User: The target is an HTH merR-type domain-containing protein from Cyanophyceae.

Target sequence: MTTTTAASSLTTAPTYSYKELIRTLSKRLRRRITKSTLSRWMALALIPPNPTGKPRKYSERDVLKIWFIARAIERNRNATLAQERLIDFLENYPCL

Starting nanobody, numbered sequentially along the chain: EVQLVESGGGLVQAGGSLRLSCVASGITIRNSPMAWYRQPPGNERDWVATIVRERTLYADSVKGRFTVSRDNAKNTLYLQMNSLEPEDTATYYCWDNGNNIWGQGTLVTVSS

Co-folded model of the target and the binder:
């Protein structure tokens, strides 16, 4: 499945600055997102901080994981459950 | 005094195997999500594998070759690396989500 391999590479490529990440997520969720909220969602999405402290770029996979966490929390108001559901999702869609 | 210390890196021939260890001190890793990342020379850190409780996830490039596991009694995270390729050459880091800390890294060099 050559197409799957190419899609995985594009999904993990870092393309979003932090500012673009907020903008993209705000648009997809149709709501304003604070920095503190995003920070919490990133931790739940298993996205570690940049080890050097310098600004980093984020991939489509990062956006998808954060979006998933945000949506799962909206449905159930349960951060632990949201993270478990993210893992379930990623197990079934490993190309993402 | 809270730290993660990786070990087990070294020089290995292509096709070979290595097992990396990440020993936690000052904290427990029992229920904490943890991950392995690697930084190839001159590149960014790339995700390798994640463990949450008993569940594991792998980057496509390492599936079927690498296995992440955890020994709670020893407070240690492992990465078993089989069928190593030159492209696996990198400094490998463990990360603990629960305490949001990185280890210092262990270098793996795979020669052809």
């Amino acid at each position: 499945m050559t197409t799957t391999t190419a899609a995985s590479s594009l999904t993990t490529a870092p393309t979003y600055s932090y500012k673009e990440l907020i903008r993209t997520l705000s648009k997809r969720l149709r709501r304003r997102i604070t920095k503190s909220t995003l920070s919490r969602w990133m931790a739940l999405a298993l996205i570690p901080p940049n080890p050097t402290g310098k600004p980093r770029k984020y991939s489509e996979r990062d956006v998808l994981k954060i979006w998933f966490i945000a949506r799962a929390i909206e449905r159930n108001r349960n951060a632990t459950l949201a993270q478990e559901r993210l893992i379930d999702f990623l197990e079934n869609y490993p190309c993402l | 005094e809270v730290q993660l210390v990786e070990s087990g890196g070294g020089l290995v021939q292509a096709g070979g195997s290595l097992r990396l260890s990440c020993v936690a001190s000052g904290i427990t890793i029992r229920n904490s999500p943890m991950a392995w990342y690697r930084q190839p020379p001159g590149n960014e850190r790339d995700w390798v594998a994640t463990i949450v409780r008993e569940r594991t996830l792998y980057a496509d490039s390492v599936k079927g070759r690498f296995t992440v596991s955890r020994d709670n009694a020893k407070n240690t995270l492992y990465l078993q690396m089989n069928s190593l390729e030159p492209e696996d050459t990198a400094t490998y880091y463990c990360w603990d989500n629960g305490n949001n800390i990185w280890g210092q890294g262990t270098l793996v060099t795979v020669s052809s």

All structures and binding outcomes discussed here are computed predictions, not measurements.

What happens when the binder takes L57R in CDR2 and N100S in CDR3?

Advisor: This design scores below the starting nanobody, which remains the template. Binder L57 rests against target I87, L90 and E91; in a shifted pose, R57 meets L90 and P94. S100 gives up the contact N100 makes with target P49, and binder W95 leaves target L46. Lost nonpolar packing may be the cost, though either swap could be responsible.

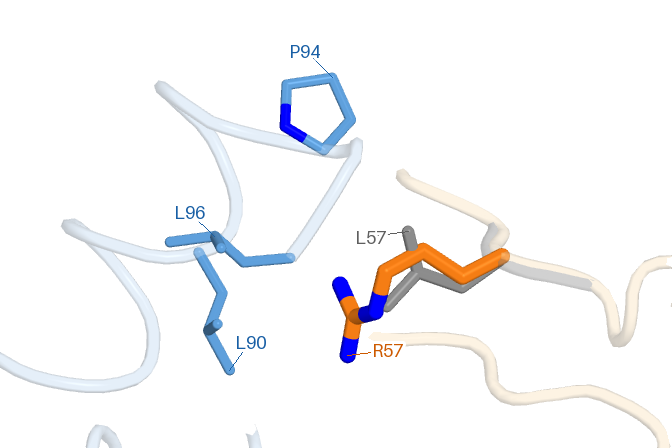
L57R near target L90, P94 and L96, with the old binder overlaid on the new pose, the old side chain gray, the new one orange and target residues blue. In every panel, a dashed line is a polar contact in that particular model; the text counts only contacts that most of the models share.

User: What about R55L and T56Y, both in CDR2?

Advisor: The modelled interaction is about as strong as before, and the template stays. Binder R55 forms salt bridges with E84, D88 and E91 on a target helix. Leucine cannot, and lies against target L90 and E91 instead, displacing binder L57 from them, while Y56 finds no lasting partner. As the pose moves, binder R53 reaches target I87 and pairs with D88, which may compensate.

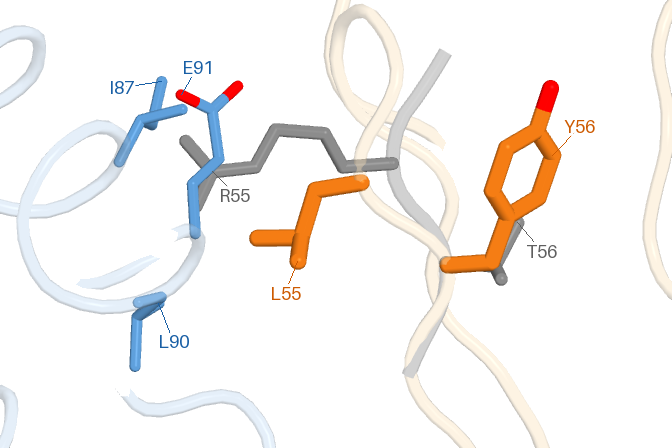
R55L and T56Y beside target I87, L90 and E91, with the old binder overlaid on the new pose.

User: How do N97Y and G98I in CDR3 fare?

Advisor: The design is predicted to bind more tightly and becomes the template. Binder N97 hydrogen-bonds to the backbone of target A43 and touches L46; Y97 trades that bond for packing against both L46 and I47. Binder I98 only grazes A43. The pose shifts, adding a salt bridge from binder E44 to target K54. An aromatic ring plausibly suits this nonpolar target loop, but the two swaps are not separated.

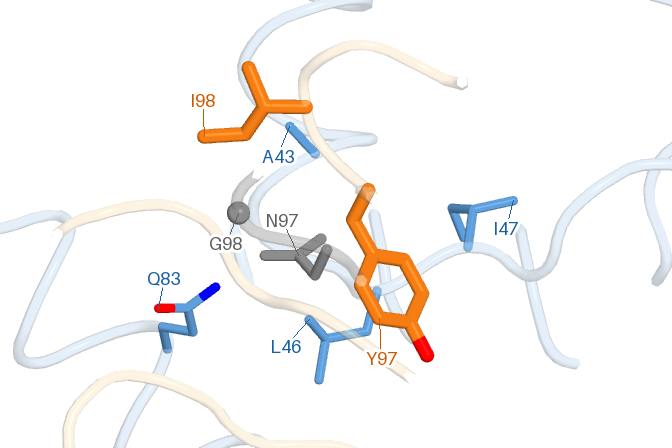
N97Y and G98I with target A43, L46, I47 and Q83.

User: On this template, what do L57R and N100S do?

Advisor: They score far below it. Binder L57 contacts target I87 and E91 in the template, where N100 has no stable partner. The variant cannot be placed reliably, so its contacts are unknown, though a charged group may be a poor substitute for leucine beside I87.

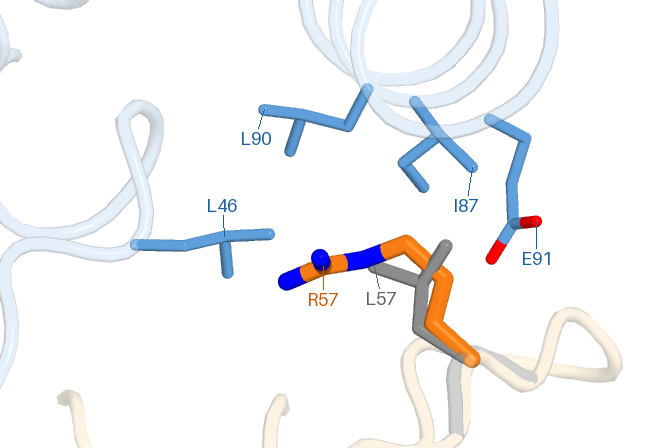
L57R superimposed on the template's pose, near target L46, I87, L90 and E91.

User: And if L57R comes with T50L, also in CDR2?

Advisor: The modelled interaction gets much weaker, again with no dependable pose. Binder T50 has no regular target contact to lose, whereas L57 sits against target I87 and E91. Since L57R accompanies losses with different partner swaps, it is the likelier cause.

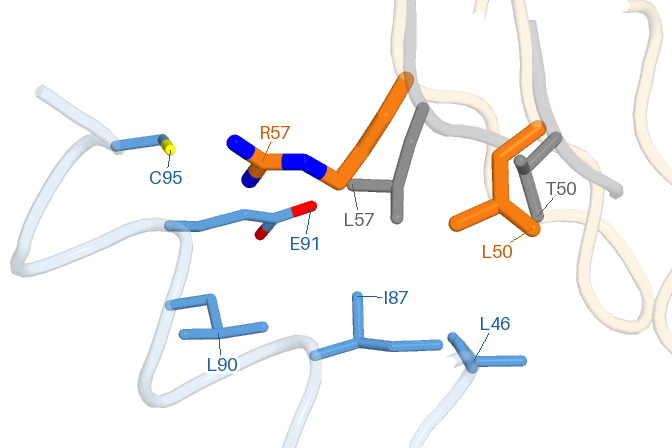
L57R and T50L with target L46, I87, L90, E91 and C95.

User: What comes of T56V and Y58F in CDR2?

Advisor: This pair underperforms the template in silico. Each swap removes a hydroxyl. Binder T56 only brushes target E91, and V56, Y58 and F58 make no sustained contact. Binder R53 does lose its touch on target T80, but the contacts do not clearly explain the decline.

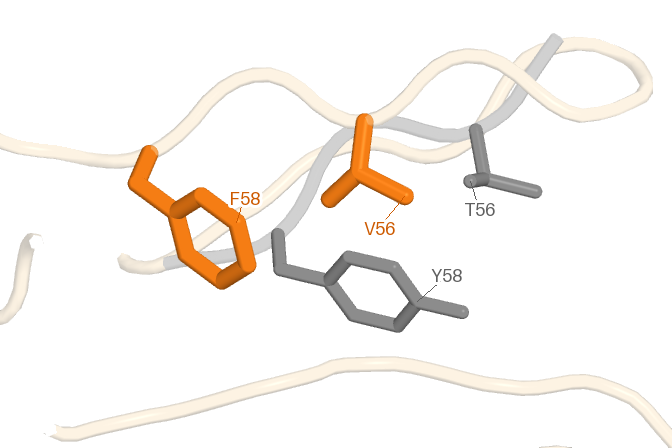
T56V and Y58F, with no target residue near enough to draw.

User: Suppose CDR2 takes R55Y and L57M.

Advisor: That design is predicted to bind much more weakly. In the template, binder R55 pairs with target E84 and D88, and both R55 and L57 lean on target I87. No trustworthy pose emerges for the variant. Tyrosine lacks the charge for those salt bridges, and flexible methionine may fit less well than leucine.

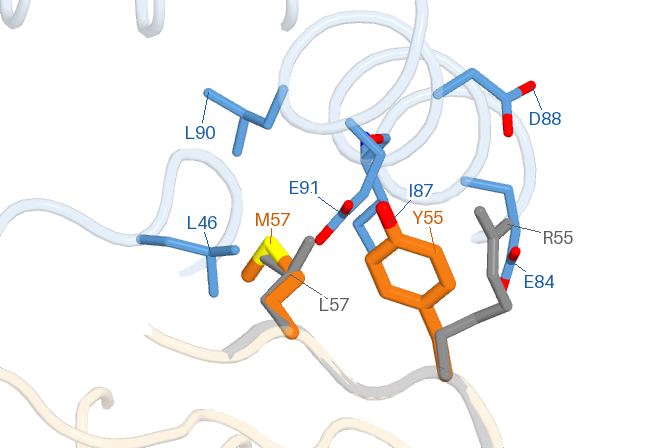
R55Y and L57M placed on the template's pose, with target L46, E84, I87, D88, L90 and E91.

User: How about W95V with N100S in CDR3?

Advisor: This design outperforms the template in silico, and both swaps carry forward. V95 keeps the contact W95 has with target P49, and S100 now touches that proline too, where N100 has no firm contact. Binder Y37, Y97 and W102 all gain target P48, although the salt bridge from binder E44 to target K54 disappears. Removing the bulky tryptophan may let its neighbours settle around the prolines, but serine could contribute as well.

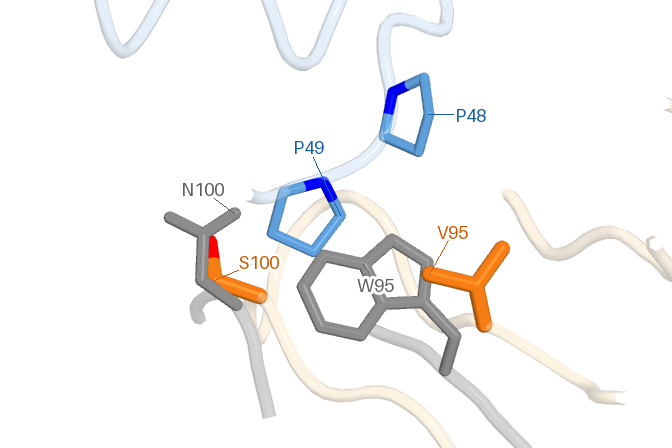
W95V and N100S next to target P48 and P49.

User: What is the effect of R55H and L57N in CDR2?

Advisor: The design scores far below the new template. Binder R55, despite lying near the like-charged target R85, bridges to E84, D88 and E91; H55 holds on to nothing. N57 merely skims target E91, whereas L57 covers I87, L90 and E91. These shorter, polar side chains seem to surrender both charge pairing and hydrophobic contact along the helix.

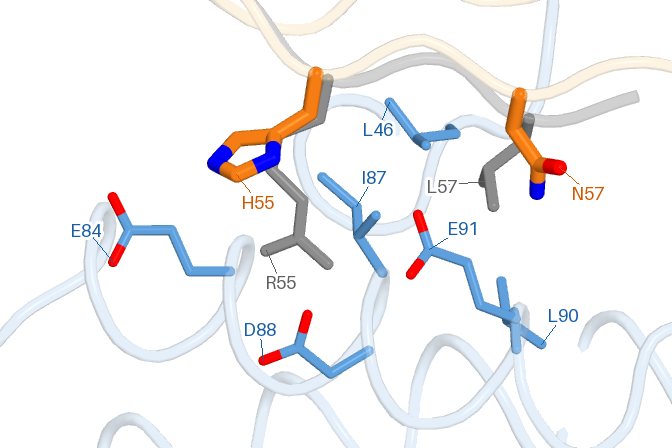
R55H and L57N with target L46, E84, I87, D88, L90 and E91.

User: And V95F with Y97G in CDR3?

Advisor: Predicted binding is much weaker. The template's V95 touches target P49, and its Y97 spans target L46, I47 and P48. The variant's placement is too uncertain to read contacts from. Glycine removes the ring that covers this loop, and phenylalanine may bring crowding at binder position 95.

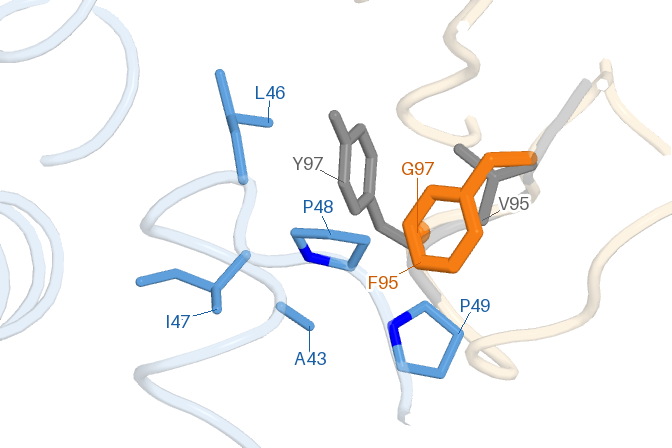
Y97G and V95F set on the template's pose, with target A43, L46, I47, P48 and P49.

User: What if both CDR2 and CDR3 get a phenylalanine, through L57F and Y97F?

Advisor: The modelled interaction gets weaker. Binder F97 keeps the tyrosine's contacts with target L46, I47 and P48 and adds A43. Binder F57 stays on target I87 but exchanges L90 and E91 for L96. That poorer coverage of the helix may matter, although the missing hydroxyl at binder position 97 cannot be ruled out.

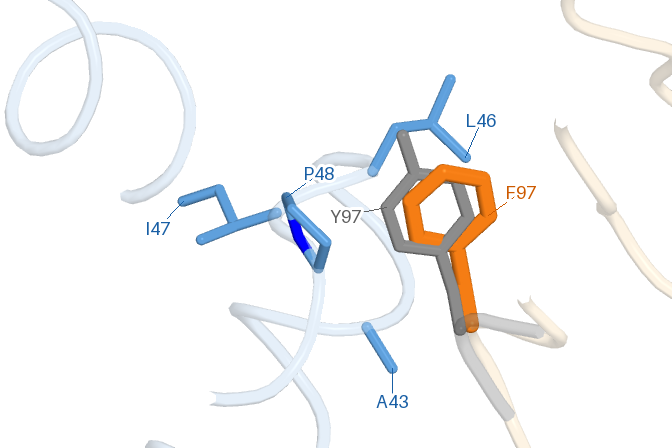
Y97F among target A43, L46, I47 and P48.

User: How does R53E in CDR2 do alongside S100Y in CDR3?

Advisor: It scores about level with the template, so neither swap is kept. Binder R53 hydrogen-bonds to target Q83 and pairs with E84; in a shifted pose, E53 lies against target R40 instead. Where S100 touches target P49, Y100 contacts M42, P48 and P49 and hydrogen-bonds to the backbone of I47 and P48. Gains on the loop may offset losses on the acidic helix.

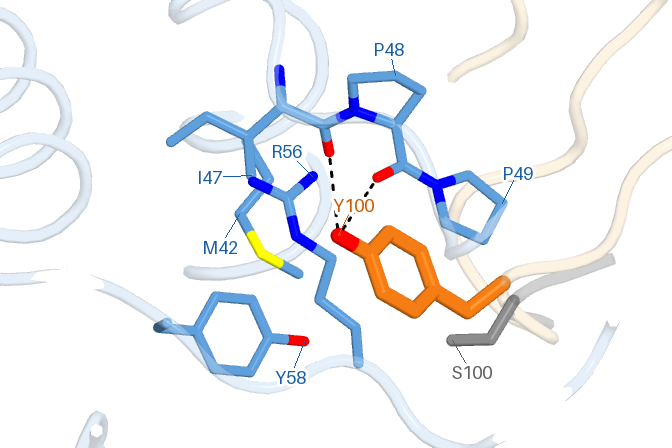
S100Y with target M42, I47, P48, P49, R56 and Y58, the old binder overlaid on the new pose.

User: What about R55H in CDR2 with Y97D in CDR3?

Advisor: This design underperforms by a wide margin in silico and has no reliable pose. It removes both the arginine that pairs with target E84, D88 and E91 and the ring lying on target L46, I47 and P48. Mostly neutral histidine is probably a poor partner for the acids, as is charged aspartate for the nonpolar loop.

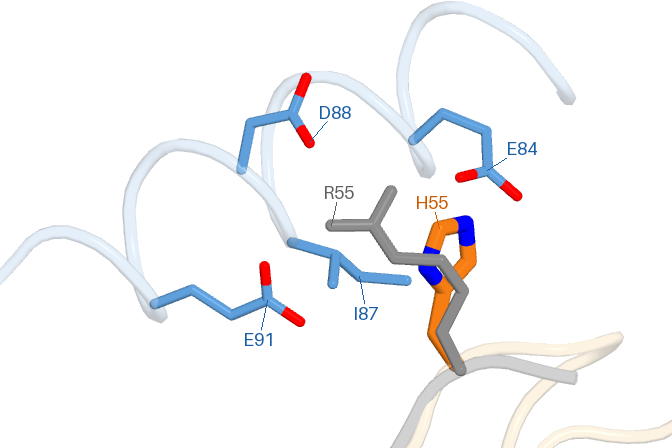
R55H superimposed on the template's pose, beside target E84, I87, D88 and E91.

User: And Y97F combined with L57Y?

Advisor: The result scores far below the template. Binder F97 again adds target A43 to the loop contacts, and Y57 touches target I87 and L96, leaving L90 and E91. Binder R55 also loses target E84 and I87. Only a hydroxyl at position 57 distinguishes this from the L57F, Y97F design, so that group appears to deepen the loss, perhaps by disturbing R55.

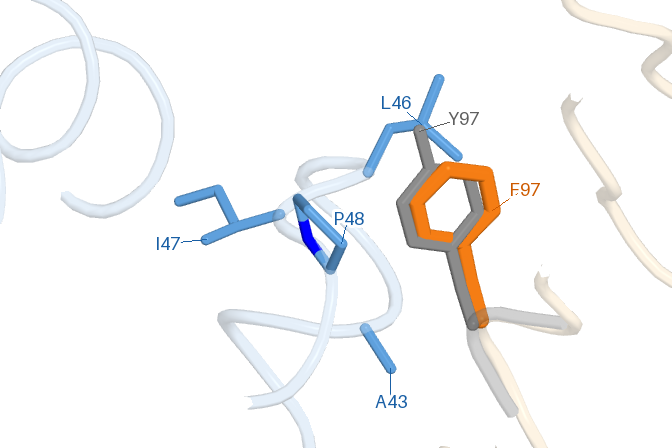
Y97F with target A43, L46, I47 and P48.

User: What do P33G in CDR1 and T50L in CDR2 give?

Advisor: The modelled interaction gets stronger, making this design the template. Binder T50 scarcely reaches target L46, while L50 settles against target L96. G33 drops the proline's contact with target L46, and binder V52 leaves L46 and Q83. The new leucine pairing or a more flexible CDR1 may outweigh those losses, but the contacts do not settle which swap helps.

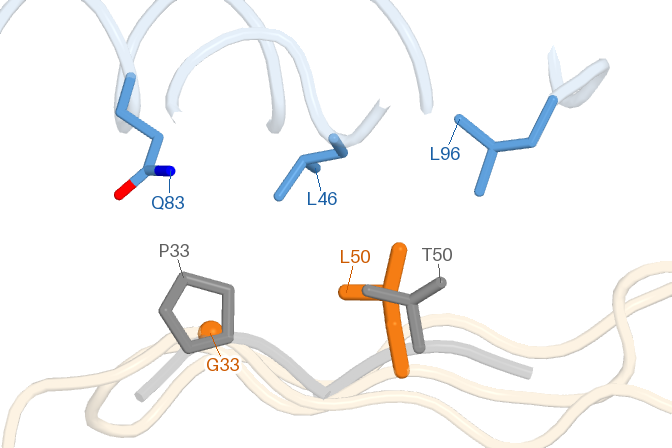
T50L and P33G near target L46, Q83 and L96.

User: What happens with histidines in CDR2, R55H and L57H?

Advisor: The nanobody is predicted to bind far more weakly, and no credible pose is found. The template's R55 pairs with target E84, D88 and E91, while its L57 covers I87, L90 and E91. Histidine probably supplies neither the arginine's reach and charge nor the leucine's nonpolar surface.

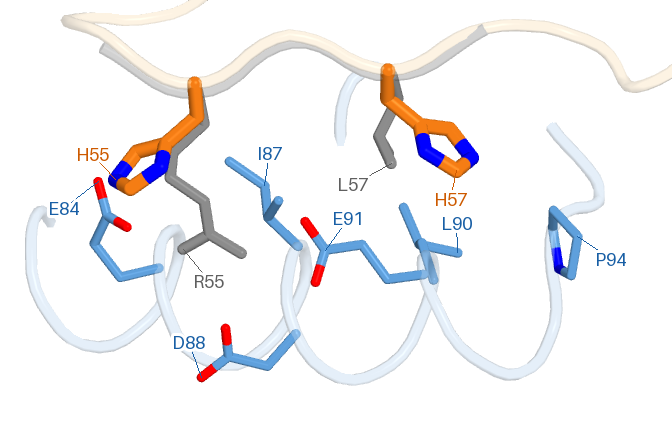
R55H and L57H placed on the template's pose, with target E84, I87, D88, L90, E91 and P94.

User: And with glycines in CDR3, Y97G and S100G?

Advisor: That design falls far below the template. Binder Y97 lies across target A43, L46, I47 and P48, but G97 only grazes A43 and L44, and G100 loses the serine's contact with target P49. The binder repositions, taking its W47 and L50 off target L96. Without these side chains, CDR3 seems to have little to hold the loop with.

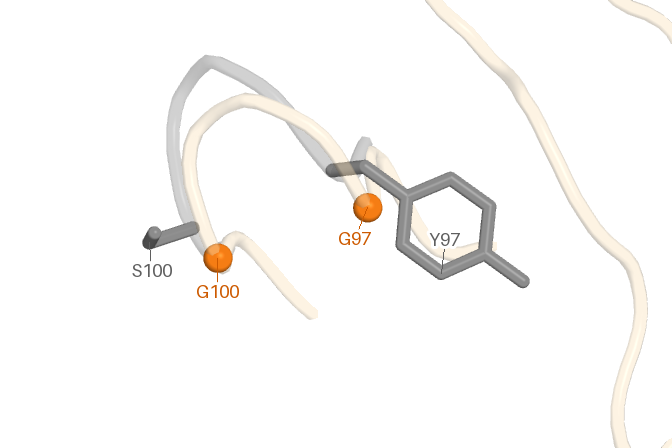
Y97G and S100G, with the old binder overlaid on the new pose and no target residue near enough to draw.

User: How do Y97L and S100Q compare at the same positions?

Advisor: They underperform the template in silico. Binder L97 touches target A43 and Q83, abandoning L46, I47 and P48, while Q100 sits on target A43 instead of P49. The pose shifts, and binder W47 and L50 again leave target L96. Hydrophobicity alone may not replace a flat ring at position 97, though the glutamine could share the blame.

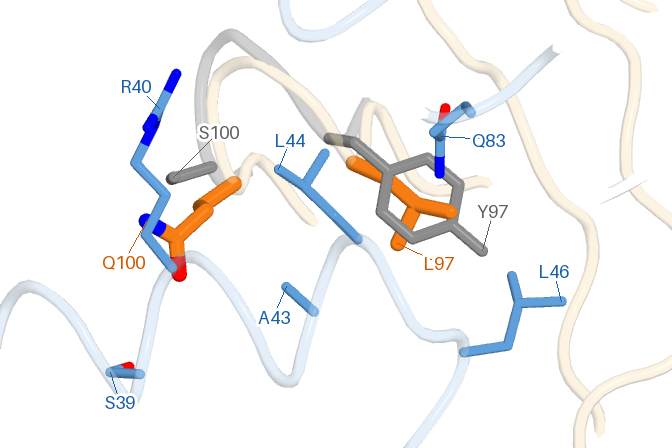
Y97L and S100Q with target S39, R40, A43, L44, L46 and Q83, the old binder overlaid on the new pose.

User: What about L50W and T56H in CDR2?

Advisor: This design is predicted to bind more weakly. Binder W50 contacts target L46, I87 and L90 in place of the leucine's partner, L96, and neither T56 nor H56 engages the target steadily. Binder L57 loses target I87, and binder W47 loses target L96. The large ring may gain its contacts at its neighbours' expense.

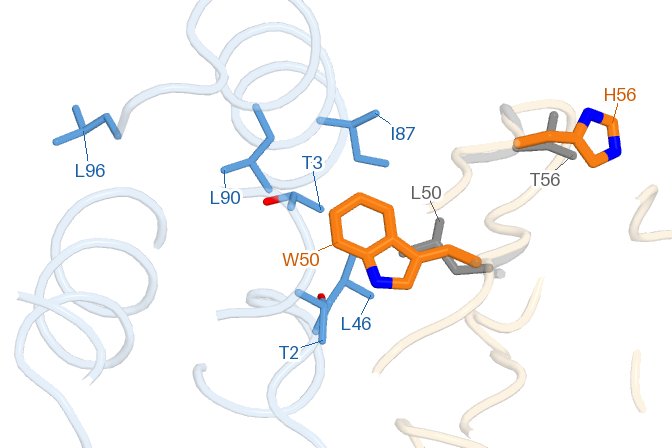
L50W and T56H with target T2, T3, L46, I87, L90 and L96.

User: Which design is best overall?

Advisor: The template carrying P33G, T50L, W95V, N97Y, G98I and N100S. It scores far above the starting nanobody, and its interface is predicted with confidence.

Its sequence is: EVQLVESGGGLVQAGGSLRLSCVASGITIRNSGMAWYRQPPGNERDWVALIVRERTLYADSVKGRFTVSRDNAKNTLYLQMNSLEPEDTATYYCVDYINSIWGQGTLVTVSS

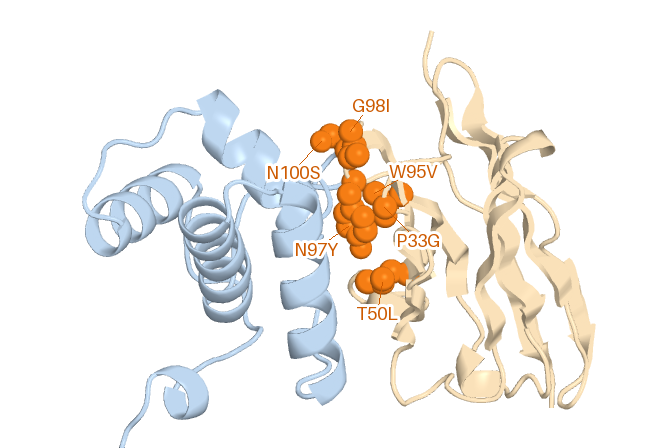
The whole final complex, with the target pale blue, the binder pale orange and side chains that differ from the start as orange spheres.

User: What does this target want from a binder?

Advisor: The predictions favor gripping two surfaces, though paired swaps make most single-position lessons inferences. On the target's acidic helix, they favor long, positive side chains: binder R55 pairs with E84, D88 and E91, and binder R53 with E84. Beside them, compact nonpolar binder residues fit, with V52 and L57 on target I87, L57 also on target L90, and L50 joining framework W47 on target L96.

On the target loop from L46 to P51, they favor an aromatic ring at binder position 97, with small V95 and S100 against target P49. Binder framework residues Y37, R45 and W102 complete the cover over the prolines.

They disfavor replacing binder L57 or stripping the ring from Y97, since every design doing so scores below its template, and a bulky tryptophan at position 50 looks unhelpful. Removing R53 or R55 is risky too: such designs hold level only when the pose shifts and new contacts appear elsewhere.